A nanobody against a mycobacterial MarR-type protein

The target was a protein from Mycobacteriaceae with a MarR-type helix-turn-helix domain, a fold common among bacterial transcription regulators.

Target sequence: MRTVRQHSLATLLLYCQRDLLAEFVPFLEERGLTLDQWRILAALQGTEGIPMAELASTAVLPPPSLTRNMDRLVERGSVVRAVDRADRRKVVAVLTPAGKRDVAELRRHEREAERAMADRMGRHRFDSLVAELTELVDPL

Starting nanobody: QVQLQESGGGLVQAGGSLRLSCVASGRIDDNRRMVWFRQAPGKERKFVAAIKGSRTKYAESVKGRFTISRDNAKNTVHLQMNSLKPEDTAVYYCHSRRSGSPIEYWGKGTQVTVSS

In silico complex, binder last:
């Protein structure tokens, strides 16, 4: 007979996210950014742009929420909508230079929050956990 | 929104080589996973090789014989197939997905036939 876990994987992931965000969200609020806006910015980091049609699912946002938050990010100068050079019928979201700077600084704070979690369980075990989650959600 | 078009298939003798190409209508960047799958008649579609950024992965049956690469300037992914065997005969499909997105894009496929 297999032992039943106290919590589902989904619940465990929610607890992990809650703990990480508790340390990180104040830095978003300091910059006037919401978590939903951060999801868009984080999705755009390291890309040359994401088609608008793909962005809602990539940022894990409902389409109406994506549109509202994109308008706010464009207004603050963090993102632009541009015509895709490879397919001129498509509109892509692209980080501005100011948006890239904000993302880079916020990623530093995000890594600091992760370090606190890594210290509690041990660096090796934390790195292994991240590697397994990466394989689970983004297999090559 | 992302359209994929394969080319380079054909008939080849066992031991020969082919180079497949997949041209994407959208921009290929480091966060877009590009994959080759293949499907033999009457069989399920099977993974062949994938590339994302600098990372690659190969099915065991093709390791050492096939090489996946990409040319971001041309929005193209290639599959170099060497030392081909009759069991490599299949329709080869190009596939694309962005990390974290459930949206998948598939090409129409290109036929590869390896005769003994």
């Amino acid at each position: 007979m297999r032992t039943v876990r106290q919590h589902s994987l989904a619940t465990l992931l929610l607890y992990c996210q809650r703990d990480l965000l508790a340390e990180f969200v104040p830095f978003l609020e300091e910059r006037g950014l919401t978590l939903d806006q951060w999801r868009i910015l984080a999705a755009l980091q390291g890309t040359e742009g994401i088609p608008m049609a793909e962005l809602a699912s990539t940022a894990v946002l409902p389409p109406p929420s994506l549109t509202r938050n994109m308008d706010r990010l464009v207004e603050r100068g963090s993102v632009v909508r541009a015509v895709d050079r490879a397919d001129r019928r498509k509109v892509v979201a692209v980080l501005t230079p100011a948006g890239k700077r904000d993302v880079a600084e916020l990623r530093r704070h995000e890594r600091e929050a992760e370090r606190a979690m890594a210290d509690r369980m041990g660096r090796h075990r934390f790195d292994s956990l991240v590697a397994e989650l990466t394989e689970l959600v983004d297999p090559l | 929104q992302v359209q994929l078009q394969e080319s380079g298939g054909g008939l080849v003798q066992a031991g020969g080589s082919l180079r497949l190409s997949c041209v994407a209508s959208g921009r290929i960047d480091d966060n877009r996973r590009m994959v080759w799958f293949r499907q033999a008649p009457g069989k399920e579609r099977k993974f062949v090789a994938a590339i994302k950024g600098s990372r690659t992965k190969y099915a065991e049956s093709v390791k050492g014989r096939f090489t996946i690469s990409r040319d971001n300037a041309k929005n193209t992914v290639h599959l170099q197939m060497n030392s081909l065997k009759p069991e490599d005969t299949a329709v080869y499909y190009c596939h694309s997905r962005r990390s974290g997105s459930p949206i998948e894009y598939w090409g129409k496929g290109t036929q590869v036939t390896v005769s003994s």

The site on the target included a helical stretch bearing Glu54, Ser57 and Thr58, the preceding loop with Ile50 and Pro51, a loop from Asp84 to Lys90, and the chain's end from Thr134 to Leu140. Numbering runs sequentially along each chain, without an antibody scheme. All structures were predicted, and every verdict on binding was computed from them rather than measured. Each mutant was compared with the template, the best design up to that point.

When tyrosine 105 to histidine was applied to the binder's CDR3, predicted binding stayed about flat. The tyrosine had lain against the target's Glu54 and hydrogen-bonded to it, whereas histidine found no lasting partner. Other contacts rearranged, with the binder's Ser101 and Ile103 settling against Glu54, which may have compensated. The swap was not kept.

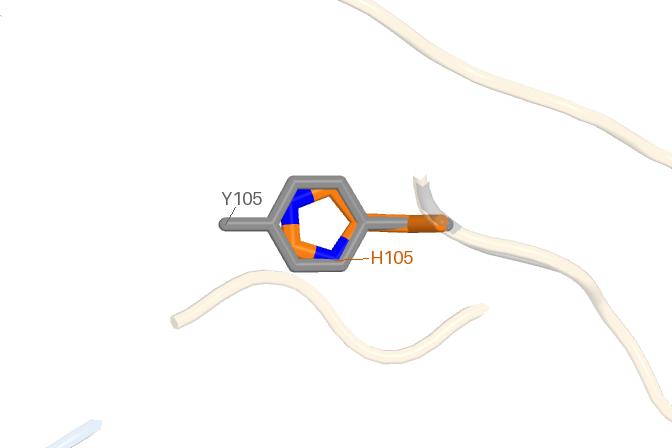
Tyrosine 105 to histidine, with the old binder laid onto the new pose, the old side chain gray and the new orange; target residues, blue in these close-ups, are too distant to be drawn here. Dashes in these pictures mark polar contacts in a single prediction; a bond that most other predictions lack is treated as absent in the text.

With arginine 55 to leucine in CDR2, the modelled target was engaged better than by the template. Arginine had rested on the target's Leu140, while leucine only grazed it, so the contacts did not explain the gain. This mutant became the template.

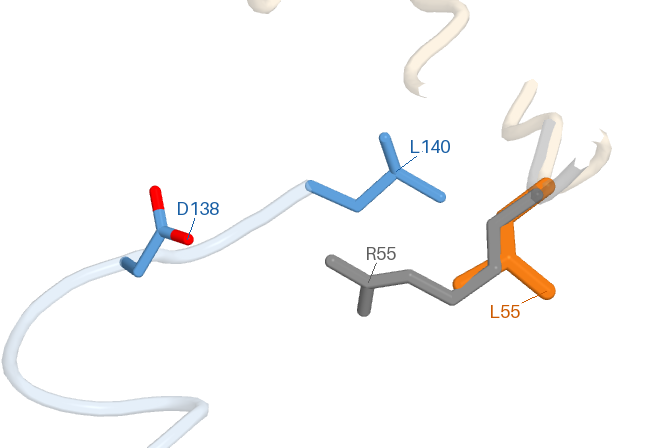
Arginine 55 to leucine, with the target's Asp138 and Leu140.

By the model's reckoning, the CDR3 swap of arginine 98 to tyrosine made a weaker binder. Both side chains lay against the target's Ile50, but only arginine formed a salt bridge with Glu54. The ring apparently gained nothing here to repay that loss, and the template stood.

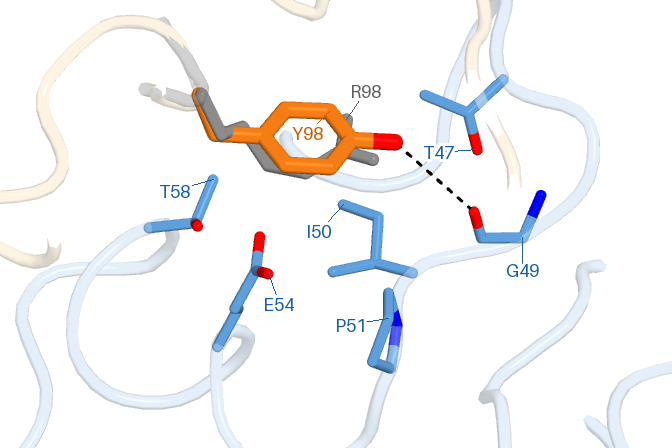
Arginine 98 to tyrosine, with target residues including Ile50, Pro51 and Glu54.

Predicted affinity was maintained after isoleucine 51 to methionine in CDR2. Either hydrophobic side chain merely brushed the target's Leu140, suggesting little role in recognition. The template kept its isoleucine.

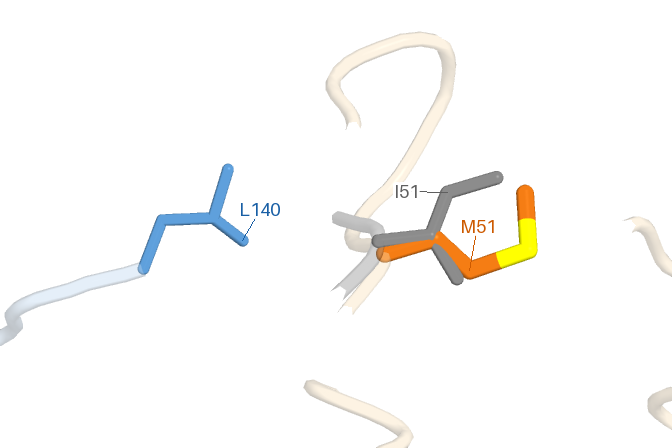
Isoleucine 51 to methionine, with the target's Leu140.

When serine 101 to arginine was introduced in CDR3, computed binding fell sharply. Serine had hydrogen-bonded to the target's Ser57, but the mutant could not be placed on the target with confidence. A long, charged side chain probably did not fit where a small hydroxyl had served. The swap was dropped.

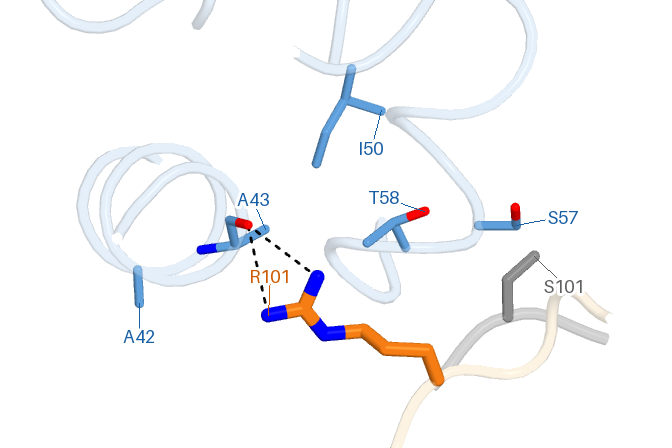
Serine 101 to arginine, with target residues including Ile50, Ser57 and Thr58.

With arginine 32 to lysine in CDR1, predicted engagement was far worse than the template's. Arginine had made a salt bridge with the target's Glu54, and the mutant yielded no reliable pose. Since lysine preserved the charge, the reach or flat hydrogen-bonding group of arginine may have been what counted. Arginine stayed.

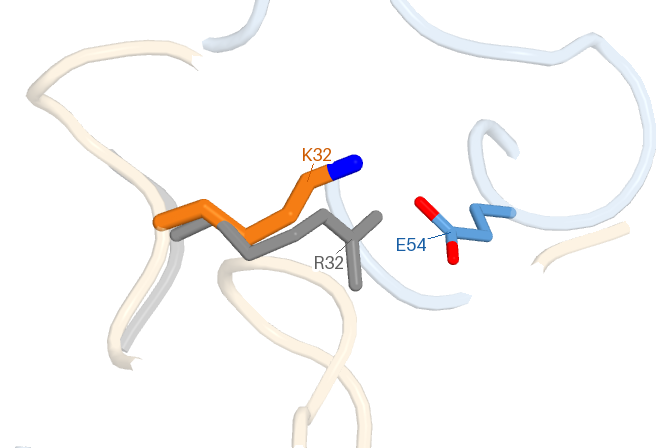
Arginine 32 to lysine, laid onto the earlier design's pose, with the target's Glu54.

The next mutant combined isoleucine 51 to methionine, arginine 98 to tyrosine and glycine 100 to phenylalanine, and the model judged it a stronger binder. Met51 remained marginal. Tyr98 again gave up the salt bridge, but now lay across the target's Ile50, Pro51 and Glu54. Where glycine had scarcely met the target, Phe100 pressed against Val137 and Asp138 and made a backbone hydrogen bond to the latter. Because the other two swaps had not helped singly, phenylalanine plausibly contributed by adding nonpolar contact, though it was never tested alone. All three entered the template.

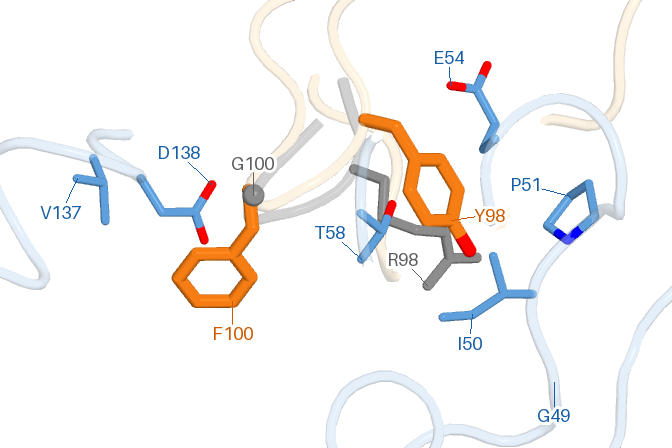
Arginine 98 to tyrosine and glycine 100 to phenylalanine, with target residues including Ile50, Pro51, Glu54, Val137 and Asp138.

Predicted affinity decreased with serine 99 to valine in CDR3. The serine had hydrogen-bonded to the target's Asp138, while valine, lacking a hydroxyl, only skimmed Asp138 and Thr58. The carboxylate evidently favored a polar partner, and serine was retained.

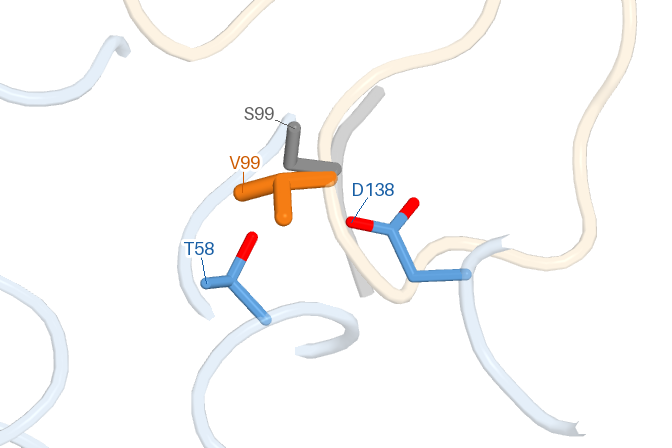
Serine 99 to valine, with the target's Thr58 and Asp138.

When arginine 97 to serine and proline 102 to asparagine were applied together in CDR3, modelled binding went up. Arg97 had hydrogen-bonded to the backbone of the target's Val137, and serine made no steady contact. Pro102 had only grazed the target's Ser57, whereas asparagine bonded to it through both backbone and side chain, as proline cannot. The binder's Ile103 and Leu55 also closed onto Ser57 and Leu140, respectively. The new hydrogen bonds offered a likely explanation, but neither swap was isolated. Both were carried forward.

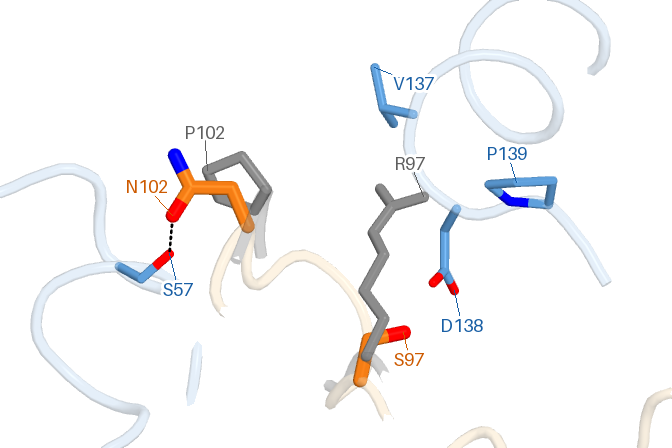
Arginine 97 to serine and proline 102 to asparagine, with the target's Ser57, Val137, Asp138 and Pro139.

With arginine 32 to tyrosine in place, the target was predicted to be better engaged. The salt bridge to its Glu54 gave way to a hydrogen bond and close packing against the same residue. The binder's Arg27 also gained a backbone hydrogen bond to Lys90, and its Tyr98 reached Thr58 while losing a bond to Gly49. Taken with the lysine result, this suggested that position 32 needed a flat hydrogen-bond donor more than a positive charge. Tyr32 joined the template.

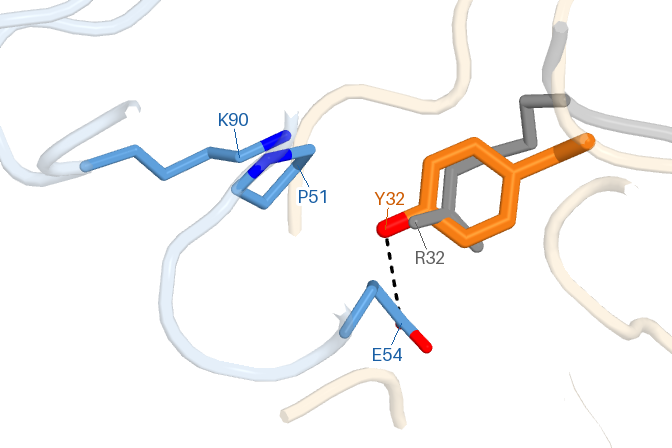
Arginine 32 to tyrosine, with the target's Pro51, Glu54 and Lys90.

By the model's estimate, tyrosine 98 to glutamine gave a far weaker binder. The ring had covered the target's Ile50, Pro51, Glu54 and Thr58, of which glutamine kept only Ile50. The binder's Phe100 and Ser101 also lost hydrogen bonds to Asp138 and Glu54. Although tyrosine had been unfavorable in the earlier loop, its broad face now seemed to support the remodelled CDR3, and it was kept.

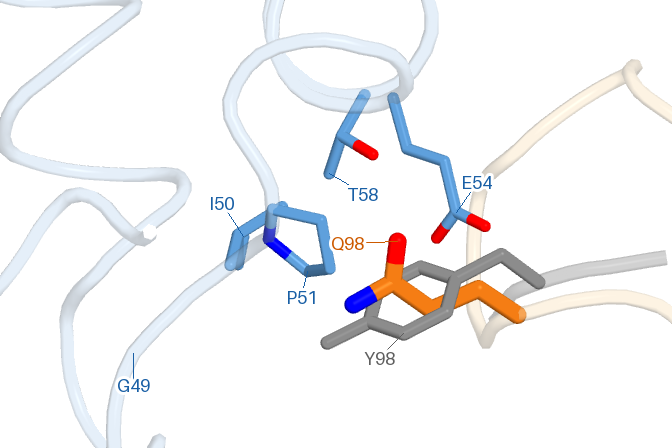
Tyrosine 98 to glutamine, with the target's Gly49, Ile50, Pro51, Glu54 and Thr58.

Computed affinity decreased steeply for a mutant carrying arginine 27 to isoleucine, leucine 55 to asparagine and serine 101 to glutamate. In the template, Arg27 of CDR1 formed a salt bridge with the target's Asp84 and lay along Ala86 and Asp87, Leu55 leaned on Leu140, and Ser101 hydrogen-bonded to Glu54 and Ser57. The mutant had no trustworthy pose. Losing the salt bridge, weakening a hydrophobic contact or placing an acid beside Glu54 could each have been responsible. None of the swaps was kept.

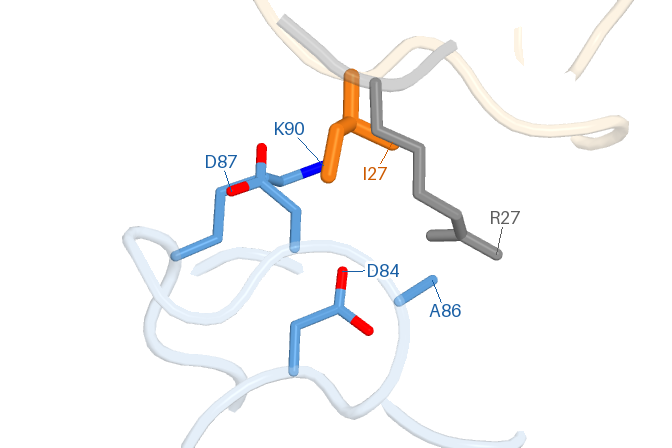
Arginine 27 to isoleucine, laid onto the earlier design's pose, with the target's Asp84, Ala86, Asp87 and Lys90.

When tyrosine 32 to lysine was paired with asparagine 102 to glutamine, predicted binding went down markedly. Lysine held no steady contact where tyrosine had engaged the target's Glu54. The longer glutamine kept the backbone hydrogen bond to Ser57 but lost the side-chain one. The result echoed the earlier lysine mutant, although the two swaps could not be weighed separately. The template was unchanged.

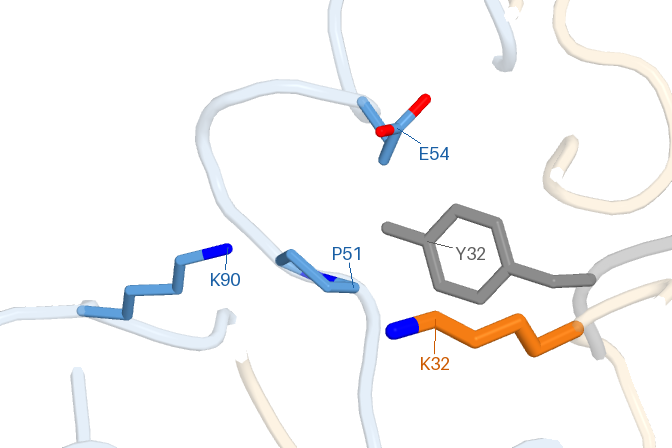
Tyrosine 32 to lysine, with the target's Pro51, Glu54 and Lys90.

With methionine 51 returned to isoleucine, the modelled target was engaged about as well as by the template. Both residues again made only glancing contact with its Leu140, consistent with methionine having been a bystander. Met51 remained.

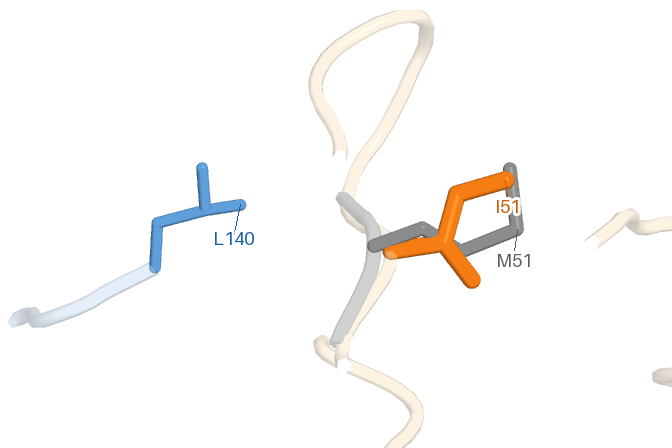
Methionine 51 to isoleucine, with the target's Leu140.

The model rated the CDR2 pair of alanine 50 to glycine and lysine 52 to asparagine a much weaker binder. Position 50 hardly met the target's Leu140 in either form. Asparagine replaced lysine's salt bridge to Asp138 with hydrogen bonds and reached Thr134, but the pose shifted. The binder's Tyr32 lost its bond to Glu54, and Arg27 let go of Ala86 and Lys90. Local gains apparently did not offset the distant losses, and neither swap could be blamed alone. Both were discarded.

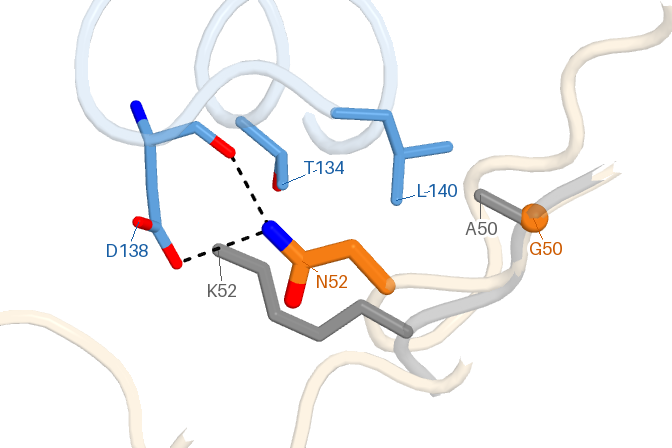
Alanine 50 to glycine and lysine 52 to asparagine, with the old binder laid onto the new pose beside the target's Thr134, Asp138 and Leu140.

The best design overall was therefore the template completed by arginine 32 to tyrosine. It differed from the start at Tyr32, Met51, Leu55, Ser97, Tyr98, Phe100 and Asn102, and was predicted to bind far better, with a confidently modelled interface.

Final nanobody: QVQLQESGGGLVQAGGSLRLSCVASGRIDDNYRMVWFRQAPGKERKFVAAMKGSLTKYAESVKGRFTISRDNAKNTVHLQMNSLKPEDTAVYYCHSSYSFSNIEYWGKGTQVTVSS

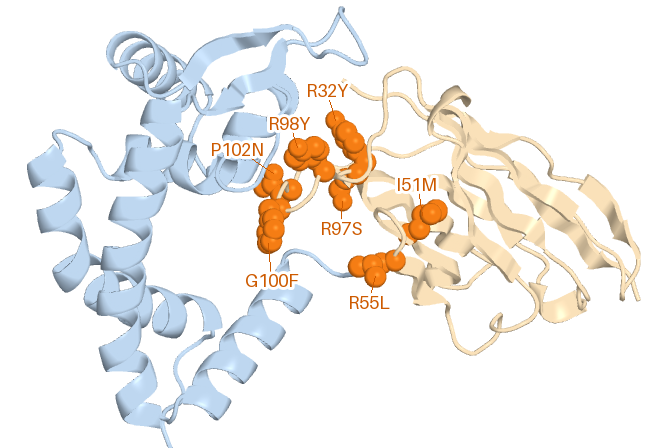
The final complex, with the target pale blue, the binder pale orange and side chains that differ from the start as orange spheres.

The predictions favored a binder that met this acidic site with hydrogen bonds and aromatic surface, using positive charge selectively. Around the target's Glu54 and Ser57, they favored tyrosine at binder position 32, a small hydroxyl at 101 and asparagine at 102. Tyr98 covered Ile50 and Pro51, but was favored only in a loop that also carried Phe100 against Val137. At the target's chain end, Asp138 was served by Ser99 and Lys52, and Leu140 by Leu55, while Arg27 paired with Asp84 on the separate loop. Support for positions 27, 52, 100 and 102 came from combined swaps and was less certain. Positions 51 and 105 tolerated the alternatives tried. The predictions disfavored lysine at 32, glutamine at 98, valine at 99 and a larger, charged side chain at 101.